User: The target is the DUF5655 domain-containing protein: MATMDKALETQLNNIEQRSGQTLQALSHIVLSSEAQKHGELVKMLKSDHGLGHGDANVVVHYAKKSGAFATDDAESESQAFQRIYVDKKQHLLPIHQQISKALANLGEFETAPKKANISYRRRKQFCLVGPATNTQVELGLNVKQLPDSPRLKALAAGQMCNYKVRIADVSEVDSELITWLQAAYDAAK

The starting minibinder is: SREEILRAFKNFLRRKGVSEMTLFIVEYLFGLYMAGREDNEDEDSRNLWRVFLENYREFLKAQQ

Predicted starting complex, target first:
């Protein structure tokens, strides 16, 4: 177990004990606040809910990362993988795992697991990934303009994504695909 | 650059199995470190800071 995760887990548990509120309740307070800036949210938790500065800081970060709908949706990317990639689609999991690895190198983002795919978001969704068939994983990309490629299918205006790409093998998570992922990521800032 | 170093450090931590939630906190701690500040407001924060520094030093050694 990573020592960083254990240190944070310990503090989160202590926050619940010290505040008398669950992390879910504290997260709701943060996400329901009219304040948007980190410092304002920290101040609110200290003044209105009696948290110490370190605790308030951690709670704000926790709430923003976990999102407003973090019920059983505390579902991690790994848990979503186990739910989505079952039966005839199980062999596709390594492809999505490789995509996830590439996404991790782009910078900050949130994951939002859905019923059959996973949304990757900054200020807005930049990529949507999941199985499209029993043999292919599909990536939806939110970026207005990419160079032409036989691998890219431009989607009509009003669709959830601007482009889609279907791949069937881990080797297709290549420098070209990563370049497109970076472009979509940058566009979602 | 600062952004490049942070990205590499986060990837180092990901390879060690550190969660995305914790990596989000690491960005805050990295910002303090680069500004020459510390997170020592309370016992839990000091403990998290100590673990952050241990991992960052390990990362720097791995870059040699």
């Amino acid at each position: 177990m990573a020592t960083m995760d254990k240190a944070l887990e310990t503090q989160l548990n202590n926050i619940e004990q010290r505040s008398g509120q669950t992390l879910q309740a504290l997260s709701h307070i943060v996400l329901s606040s009219e304040a948007q800036k980190h410092g304002e949210l920290v101040k609110m938790l200290k003044s209105d809910h009696g948290l110490g500065h370190g605790d308030a800081n951690v709670v704000v970060h926790y709430a923003k990362k976990s999102g407003a709908f973090a019920t059983d949706d505390a579902e991690s990317e790994s848990q979503a993988f186990q739910r989505i990639y079952v039966d005839k689609k199980q062999h596709l999991l390594p492809i999505h795992q490789q995509i996830s690895k590439a996404l991790a190198n782009l910078g900050e983002f949130e994951t939002a697991p859905k019923k059959a795919n996973i949304s990757y978001r900054r200020r807005k969704q930049f990529c949507l990934v999941g199985p499209a068939t029993n043999t292919q994983v599909e990536l939806g990309l939110n970026v207005k303009q990419l160079p032409d490629s036989p691998r890219l299918k431009a989607l009509a205006a009003g669709q959830m994504c601007n482009y889609k790409v279907r791949i069937a093998d881990v080797s297709e998570v290549d420098s070209e695909l990563i370049t497109w992922l970076q472009a979509a990521y940058d566009a979602a800032k | 650059s600062r952004e490049e170093i942070l990205r590499a450090f986060k990837n180092f931590l990901r390879r060690k199995g550190v969660s995305e939630m914790t990596l989000f906190i690491v960005e805050y701690l990295f910002g303090l470190y680069m500004a020459g500040r510390e997170d020592n407001e309370d016992e839990d924060s000091r403990n998290l800071w100590r673990v952050f520094l241990e991992n960052y030093r390990e990362f720097l050694k791995a870059q040699q």

Reply: Nothing here is measured in a lab; structures and outcomes alike come from computed predictions of the interface.

User: Binder Glu41 rests against target His53. Classify the effect of p.Glu41Asp on binding as increased, decreased or unchanged.

Reply: Essentially unchanged, by prediction. Asp41 keeps that contact and hydrogen-bonds to the backbone of target Gly54, with no evident benefit. The starting design remains the parent.

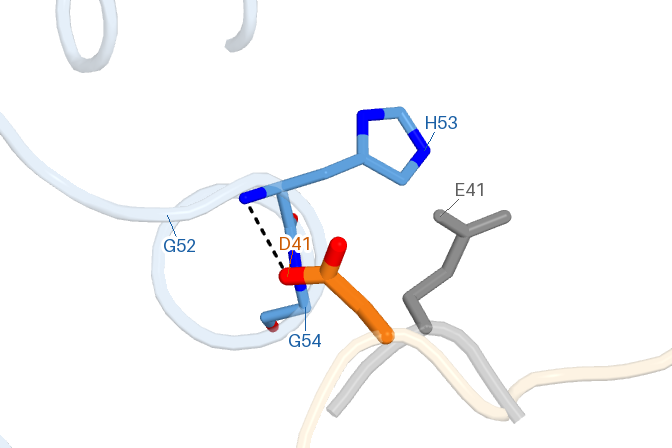
The p.Glu41Asp site with target His53 and Gly54, showing the old side chain gray, the new orange and target residues blue. Here and below, any dashes link polar atoms that lie close in one sampled model; some don't hold up in repeat predictions, and the text doesn't count them.

User: Binder loop residue Gly17 grazes target Ala2 and Asp5. Would p.Gly17Val make the binder better?

Reply: Probably, yes. The binder shifts, and Val17 meets target Lys124 and Lys144, its backbone hydrogen-bonding to Lys124. Binder Asn11 and Arg14 reach target Met160, so a wider footprint may explain the gain. This mutant becomes the parent.

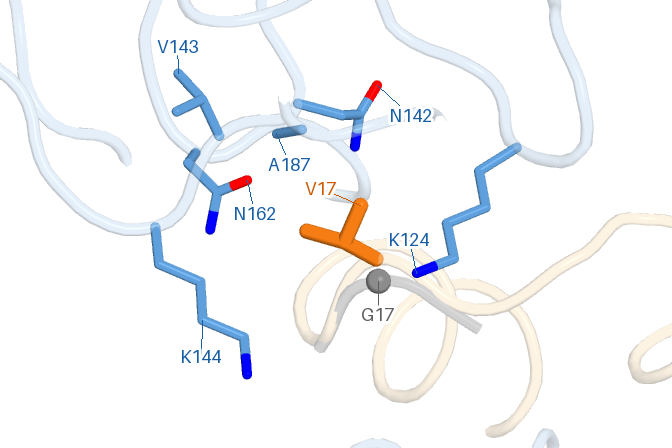
The p.Gly17Val site with target Lys124 and Lys144, the old binder overlaid on the new pose.

User: Binder Arg14 contacts target Asn142 and Met160, Tyr28 contacts target Asn57 and His61, and Glu41 touches target His53. Would ordering p.Arg14Tyr, p.Tyr28Ala and p.Glu41Met together give me a better binder?

Reply: No, a far worse one is predicted, with no reliable placement on the target. Losing the ring at 28 plausibly costs packing, but the substitutions cannot be separated.

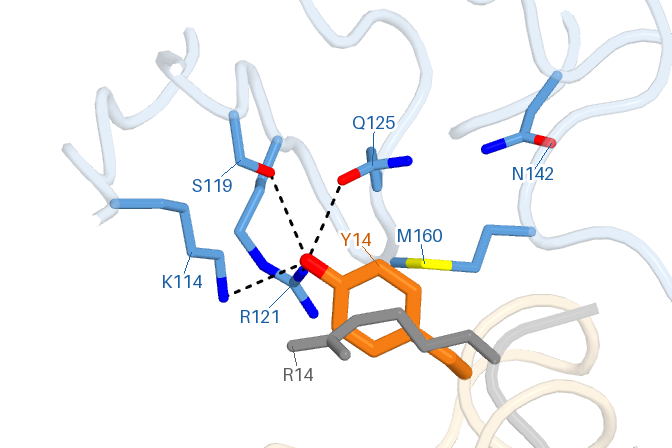
The p.Arg14Tyr site with target Arg121, Asn142 and Met160.

User: Binder Glu20 salt-bridges to target Arg121, Glu41 touches target His53, and Phe52 touches target Met4. Does the mutant with p.Glu20Leu, p.Glu41Lys and p.Phe52Tyr bind more tightly than the parent?

Reply: No, it is predicted to bind far less tightly. In a shifted pose, Leu20 meets target Phe69, Lys41 has no stable partner, and Tyr52 stays on target Met4. Losing the salt bridge and the contacts with target His53 and Met160 may all contribute.

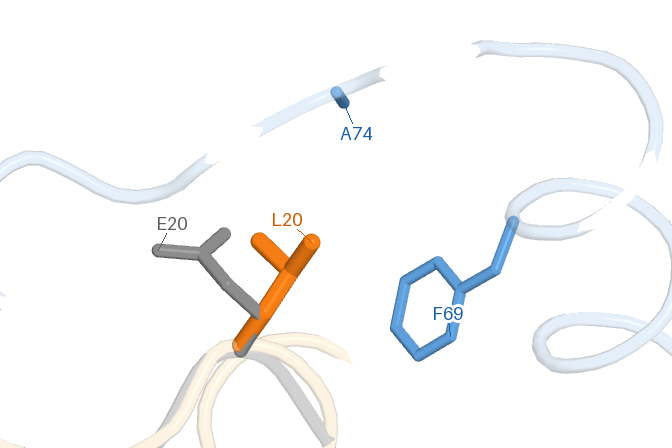
The p.Glu20Leu site with target Phe69 and Ala74, the old binder overlaid on the new pose.

User: Binder Lys16 touches target Met1, Glu20 pairs with target Arg121, and Phe24 lies against target His61 and Lys65. Tag the mutant with p.Lys16Arg, p.Glu20Gln and p.Phe24Lys as better, worse or tie.

Reply: Worse, by prediction. The binder moves: Arg16 retains target Met1, Gln20 disengages, and Lys24 meets target Lys65 and Gly67. Replacing a ring with a positive charge beside a lysine may hurt, as may the lost salt bridge.

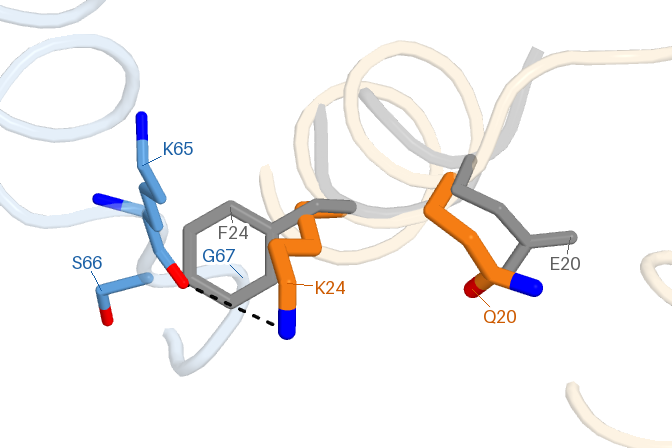
The p.Phe24Lys and p.Glu20Gln sites with target Lys65 and Gly67, the old binder overlaid on the new pose.

User: Binder loop residue Ser19 hydrogen-bonds to target Asp5 through both backbone and side chain. Does p.Ser19Ala leave binding increased, decreased or unchanged?

Reply: Greatly decreased, by prediction, and no convincing complex emerges. Alanine lacks the hydroxyl, suggesting that the side-chain bond helps anchor this loop.

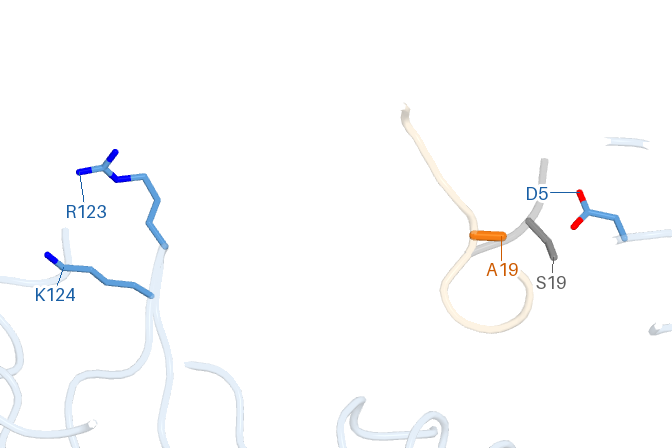
The p.Ser19Ala site with target Asp5, Arg123 and Lys124.

User: Would p.Ser19Met, replacing that same partner of target Asp5, make the binder better?

Reply: Probably not; it looks far worse, and its placement is again uncertain. Methionine adds bulk but no hydrogen-bond donor, which fits the same explanation.

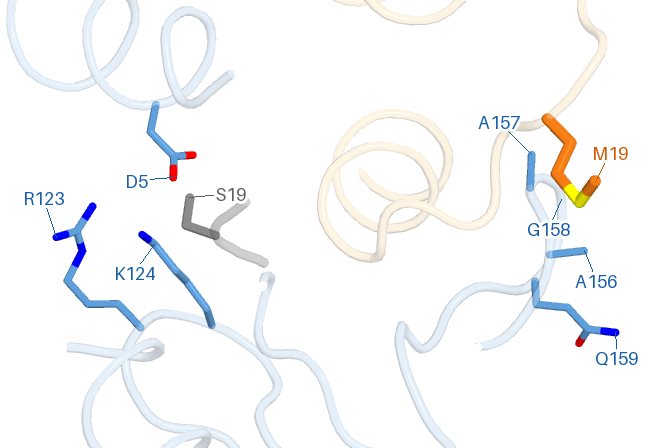
The p.Ser19Met site with target Asp5 and Lys124, the mutant overlaid on the parent's pose.

User: Binder Ile5 has no consistent target contact, Phe24 touches target His61 and Lys65, and Tyr28 touches target His61 and hydrogen-bonds to target Asn57. Would ordering p.Ile5Glu, p.Phe24Tyr and p.Tyr28Trp together give me a better binder?

Reply: Yes, a better one is predicted, and it becomes the parent. Glu5 stays off the interface, and Tyr24 keeps the same partners. Trp28 gives up the hydrogen bond but covers target Asn57, Val58 and His61. Its broader ring may pack better, though no mutant isolates it.

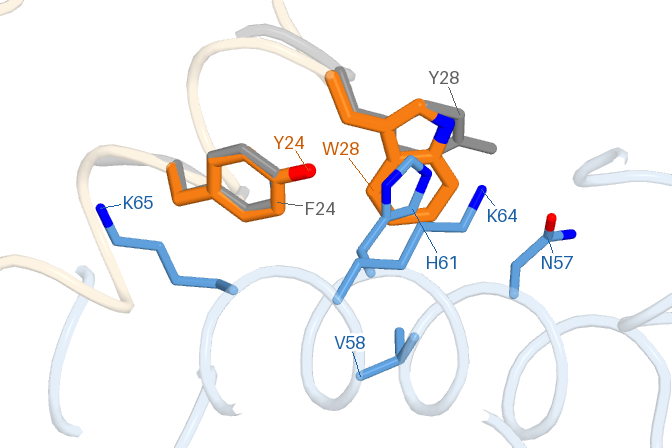
The p.Tyr28Trp and p.Phe24Tyr sites with target Asn57, Val58, His61 and Lys65.

User: Binder Val17 contacts target Lys124 and Lys144, Asp39 has no stable partner, and Glu41 touches target His53. Does the mutant with p.Val17Gly, p.Asp39Asn and p.Glu41Asp bind more tightly than the parent?

Reply: Yes, it is predicted to bind more tightly, and it becomes the parent. The pose changes, leaving Gly17 grazing target Asp5, which binder Thr22 now presses against. Asn39 stays unengaged and Asp41 keeps target His53. The contacts do not explain the gain: Val17 helps in the starting design, where Asp41 alone is neutral, so context or Asn39 may matter.

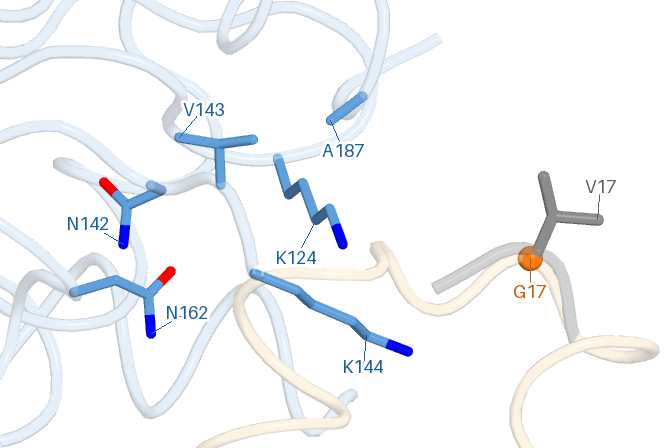
The p.Val17Gly site with target Lys124 and Lys144.

User: Binder Val26 rests on target Met4, which binder Leu29 only brushes, and Asp42 sits near the like-charged target Asp55. Tag the mutant with p.Val26Ser, p.Leu29Trp and p.Asp42Ser as better, worse or tie.

Reply: Far worse, by prediction. Trp29 reaches target Met4, but Ser26 hardly does and binder Phe52 loses it. Ser42 grazes target Gln11, whose hydrogen bond with binder Ser45 disappears. Disturbed hydrophobic packing may outweigh any relief of repulsion.

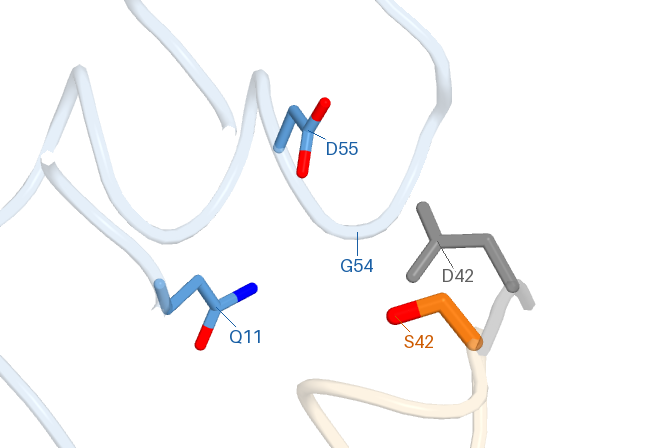
The p.Asp42Ser site with target Gln11, Gly54 and Asp55.

User: Binder Lys16 brushes target Met1, Tyr24 touches target His61 and Lys65, and Ile25 touches target Leu8 and His61. Classify binding with p.Lys16Pro, p.Tyr24Asp and p.Ile25Gln as increased, decreased or unchanged.

Reply: Sharply decreased, by prediction, with no dependable pose. Two packing residues give way to strongly polar ones, and proline may distort the first helix; any of these could be responsible.

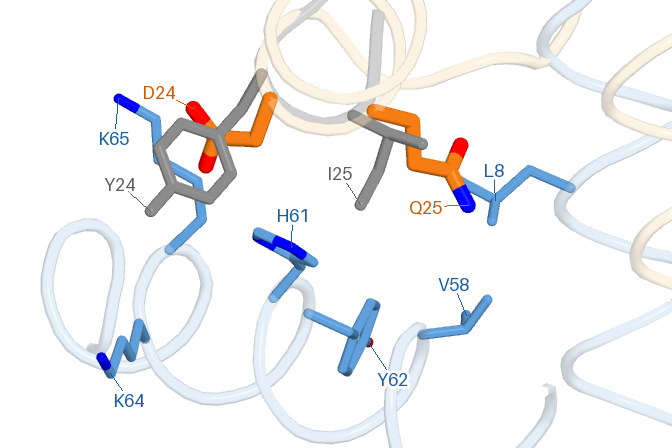
The p.Ile25Gln and p.Tyr24Asp sites with target Leu8, His61 and Lys65, the mutant overlaid on the parent's pose.

User: Thr22, in the binder's second helix, touches target Met4 and hydrogen-bonds to target Asp5. Would p.Thr22Tyr make the binder better?

Reply: Probably not; it looks far worse. Tyr22 contacts target Asp5 and Leu8 and hydrogen-bonds to target Glu9. However, binder Ser19 loses its side-chain bond to target Asp5, and binder Tyr24 leaves target His61. The ring seems too bulky here, gaining contacts at its neighbours' expense.

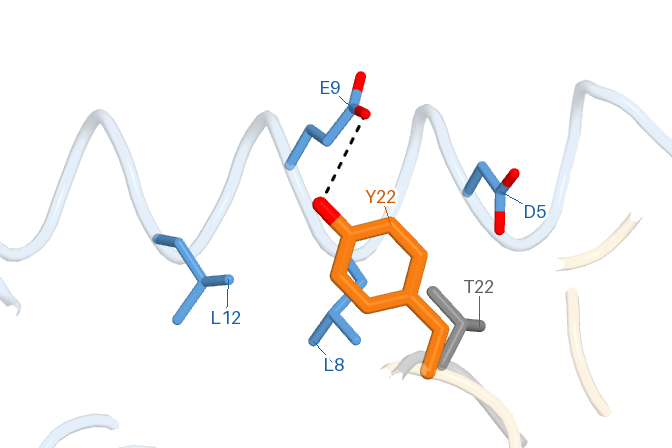
The p.Thr22Tyr site with target Asp5, Leu8 and Glu9, the old binder overlaid on the new pose.

User: Leu48, in the binder's third helix, lies against target Ala7 and Leu8. Would ordering p.Leu48Phe give me a better binder?

Reply: No, an equivalent one is expected, so the parent stays. Phe48 also reaches target Met4, while binder Trp28 loses target Val58 and Thr22 packs less against target Asp5. Gains and losses may cancel.

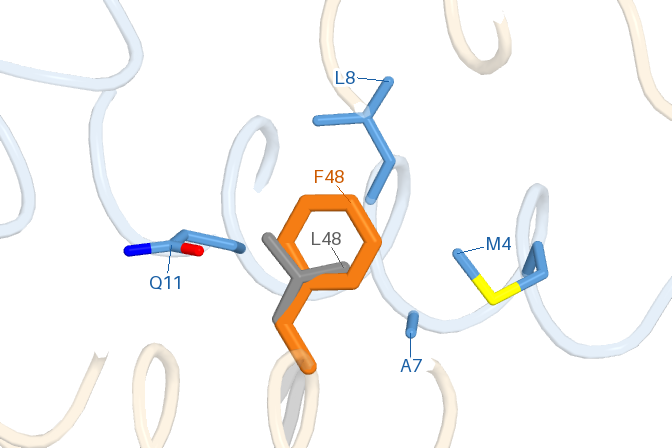
The p.Leu48Phe site with target Met4, Ala7 and Leu8.

User: Binder Ser19 bonds to target Asp5, Glu20 now only grazes target Lys65, and Leu48 touches target Ala7 and Leu8. Does the mutant with p.Ser19Asn, p.Glu20Asp and p.Leu48His bind more tightly than the parent?

Reply: No, it is predicted to bind less tightly. Asn19 keeps the hydrogen bonds, Asp20 salt-bridges to target Arg121, and His48 adds a hydrogen bond to target Gln11. These contacts do not explain the decline, though burying polar histidine against a hydrophobic patch could be costly.

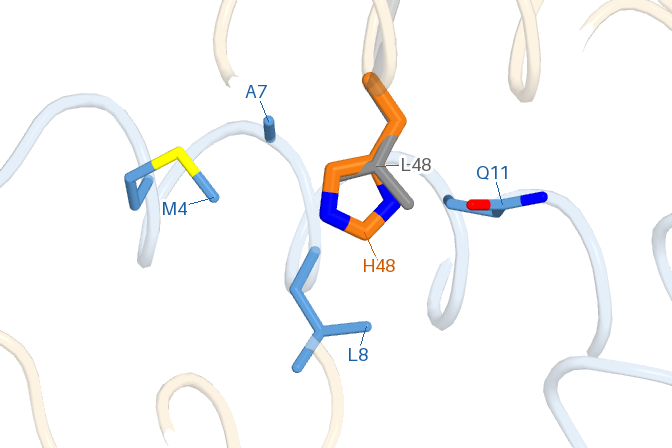
The p.Leu48His site with target Ala7, Leu8 and Gln11, the old binder overlaid on the new pose.

User: Binder Val18 brushes target Met4 and Asp5, Asp41 touches target His53, and Glu58 grazes target Met1. Tag the mutant with p.Val18Pro, p.Asp41Lys and p.Glu58Thr as better, worse or tie.

Reply: Far worse, by prediction. Pro18 meets target Met4, Lys41 and Thr58 find no stable partners, and binder Ser45 loses its bond to target Gln11. Charge reversal at 41 or a stiffened loop beside Ser19 could be responsible.

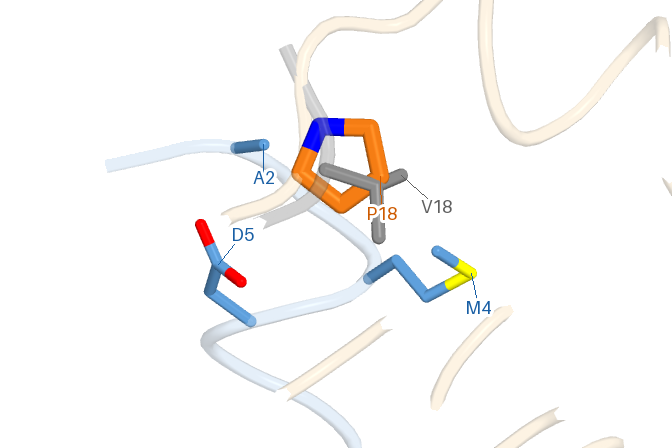
The p.Val18Pro site with target Ala2, Met4 and Asp5.

User: Which design is best overall, and what does this target want?

Reply: The best carries p.Ile5Glu, p.Phe24Tyr, p.Tyr28Trp, p.Asp39Asn and p.Glu41Asp, with Gly17 restored. It has a confidently modelled interface and is predicted to be far better than the start: SREEELRAFKNFLRRKGVSEMTLYIVEWLFGLYMAGRENNDDEDSRNLWRVFLENYREFLKAQQ

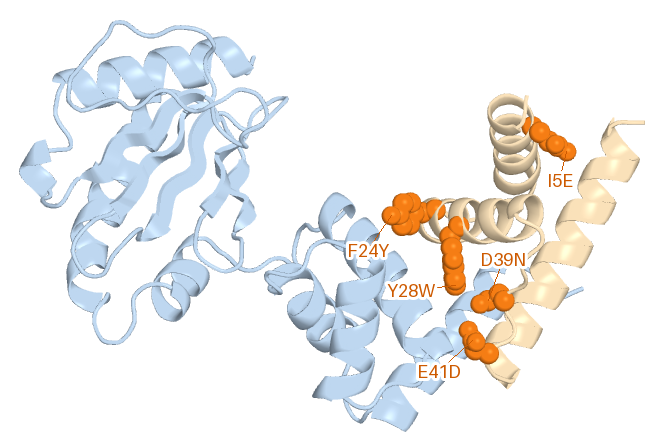
The final complex, target pale blue and binder pale orange, with side chains that differ from the start as orange spheres.

The predictions favor small hydrogen-bonding side chains at binder positions 19 and 22, facing target Asp5; single substitutions support this most directly. They also favor aromatics at 24 and 28 along the target helix from Asn57 to Lys65, alongside hydrophobic binder Met21 and Ile25, though that evidence comes from contacts and combined substitutions.

Nonpolar binder Val26, Leu48, Val51 and Phe52 cover the target's Met4, Ala7 and Leu8 patch, with phenylalanine tolerated at 48. At the polar edge, an acidic binder residue 41 meets target His53, Asp44 engages target Asn14 and Arg18, and Ser45 bonds to target Gln11.

The predictions disfavor nonpolar residues at 19 and a bulky ring at 22. Less certainly, they disfavor charges at 24, lysine at 41, polar residues at 25, 26 or 48, and proline at 16 or 18.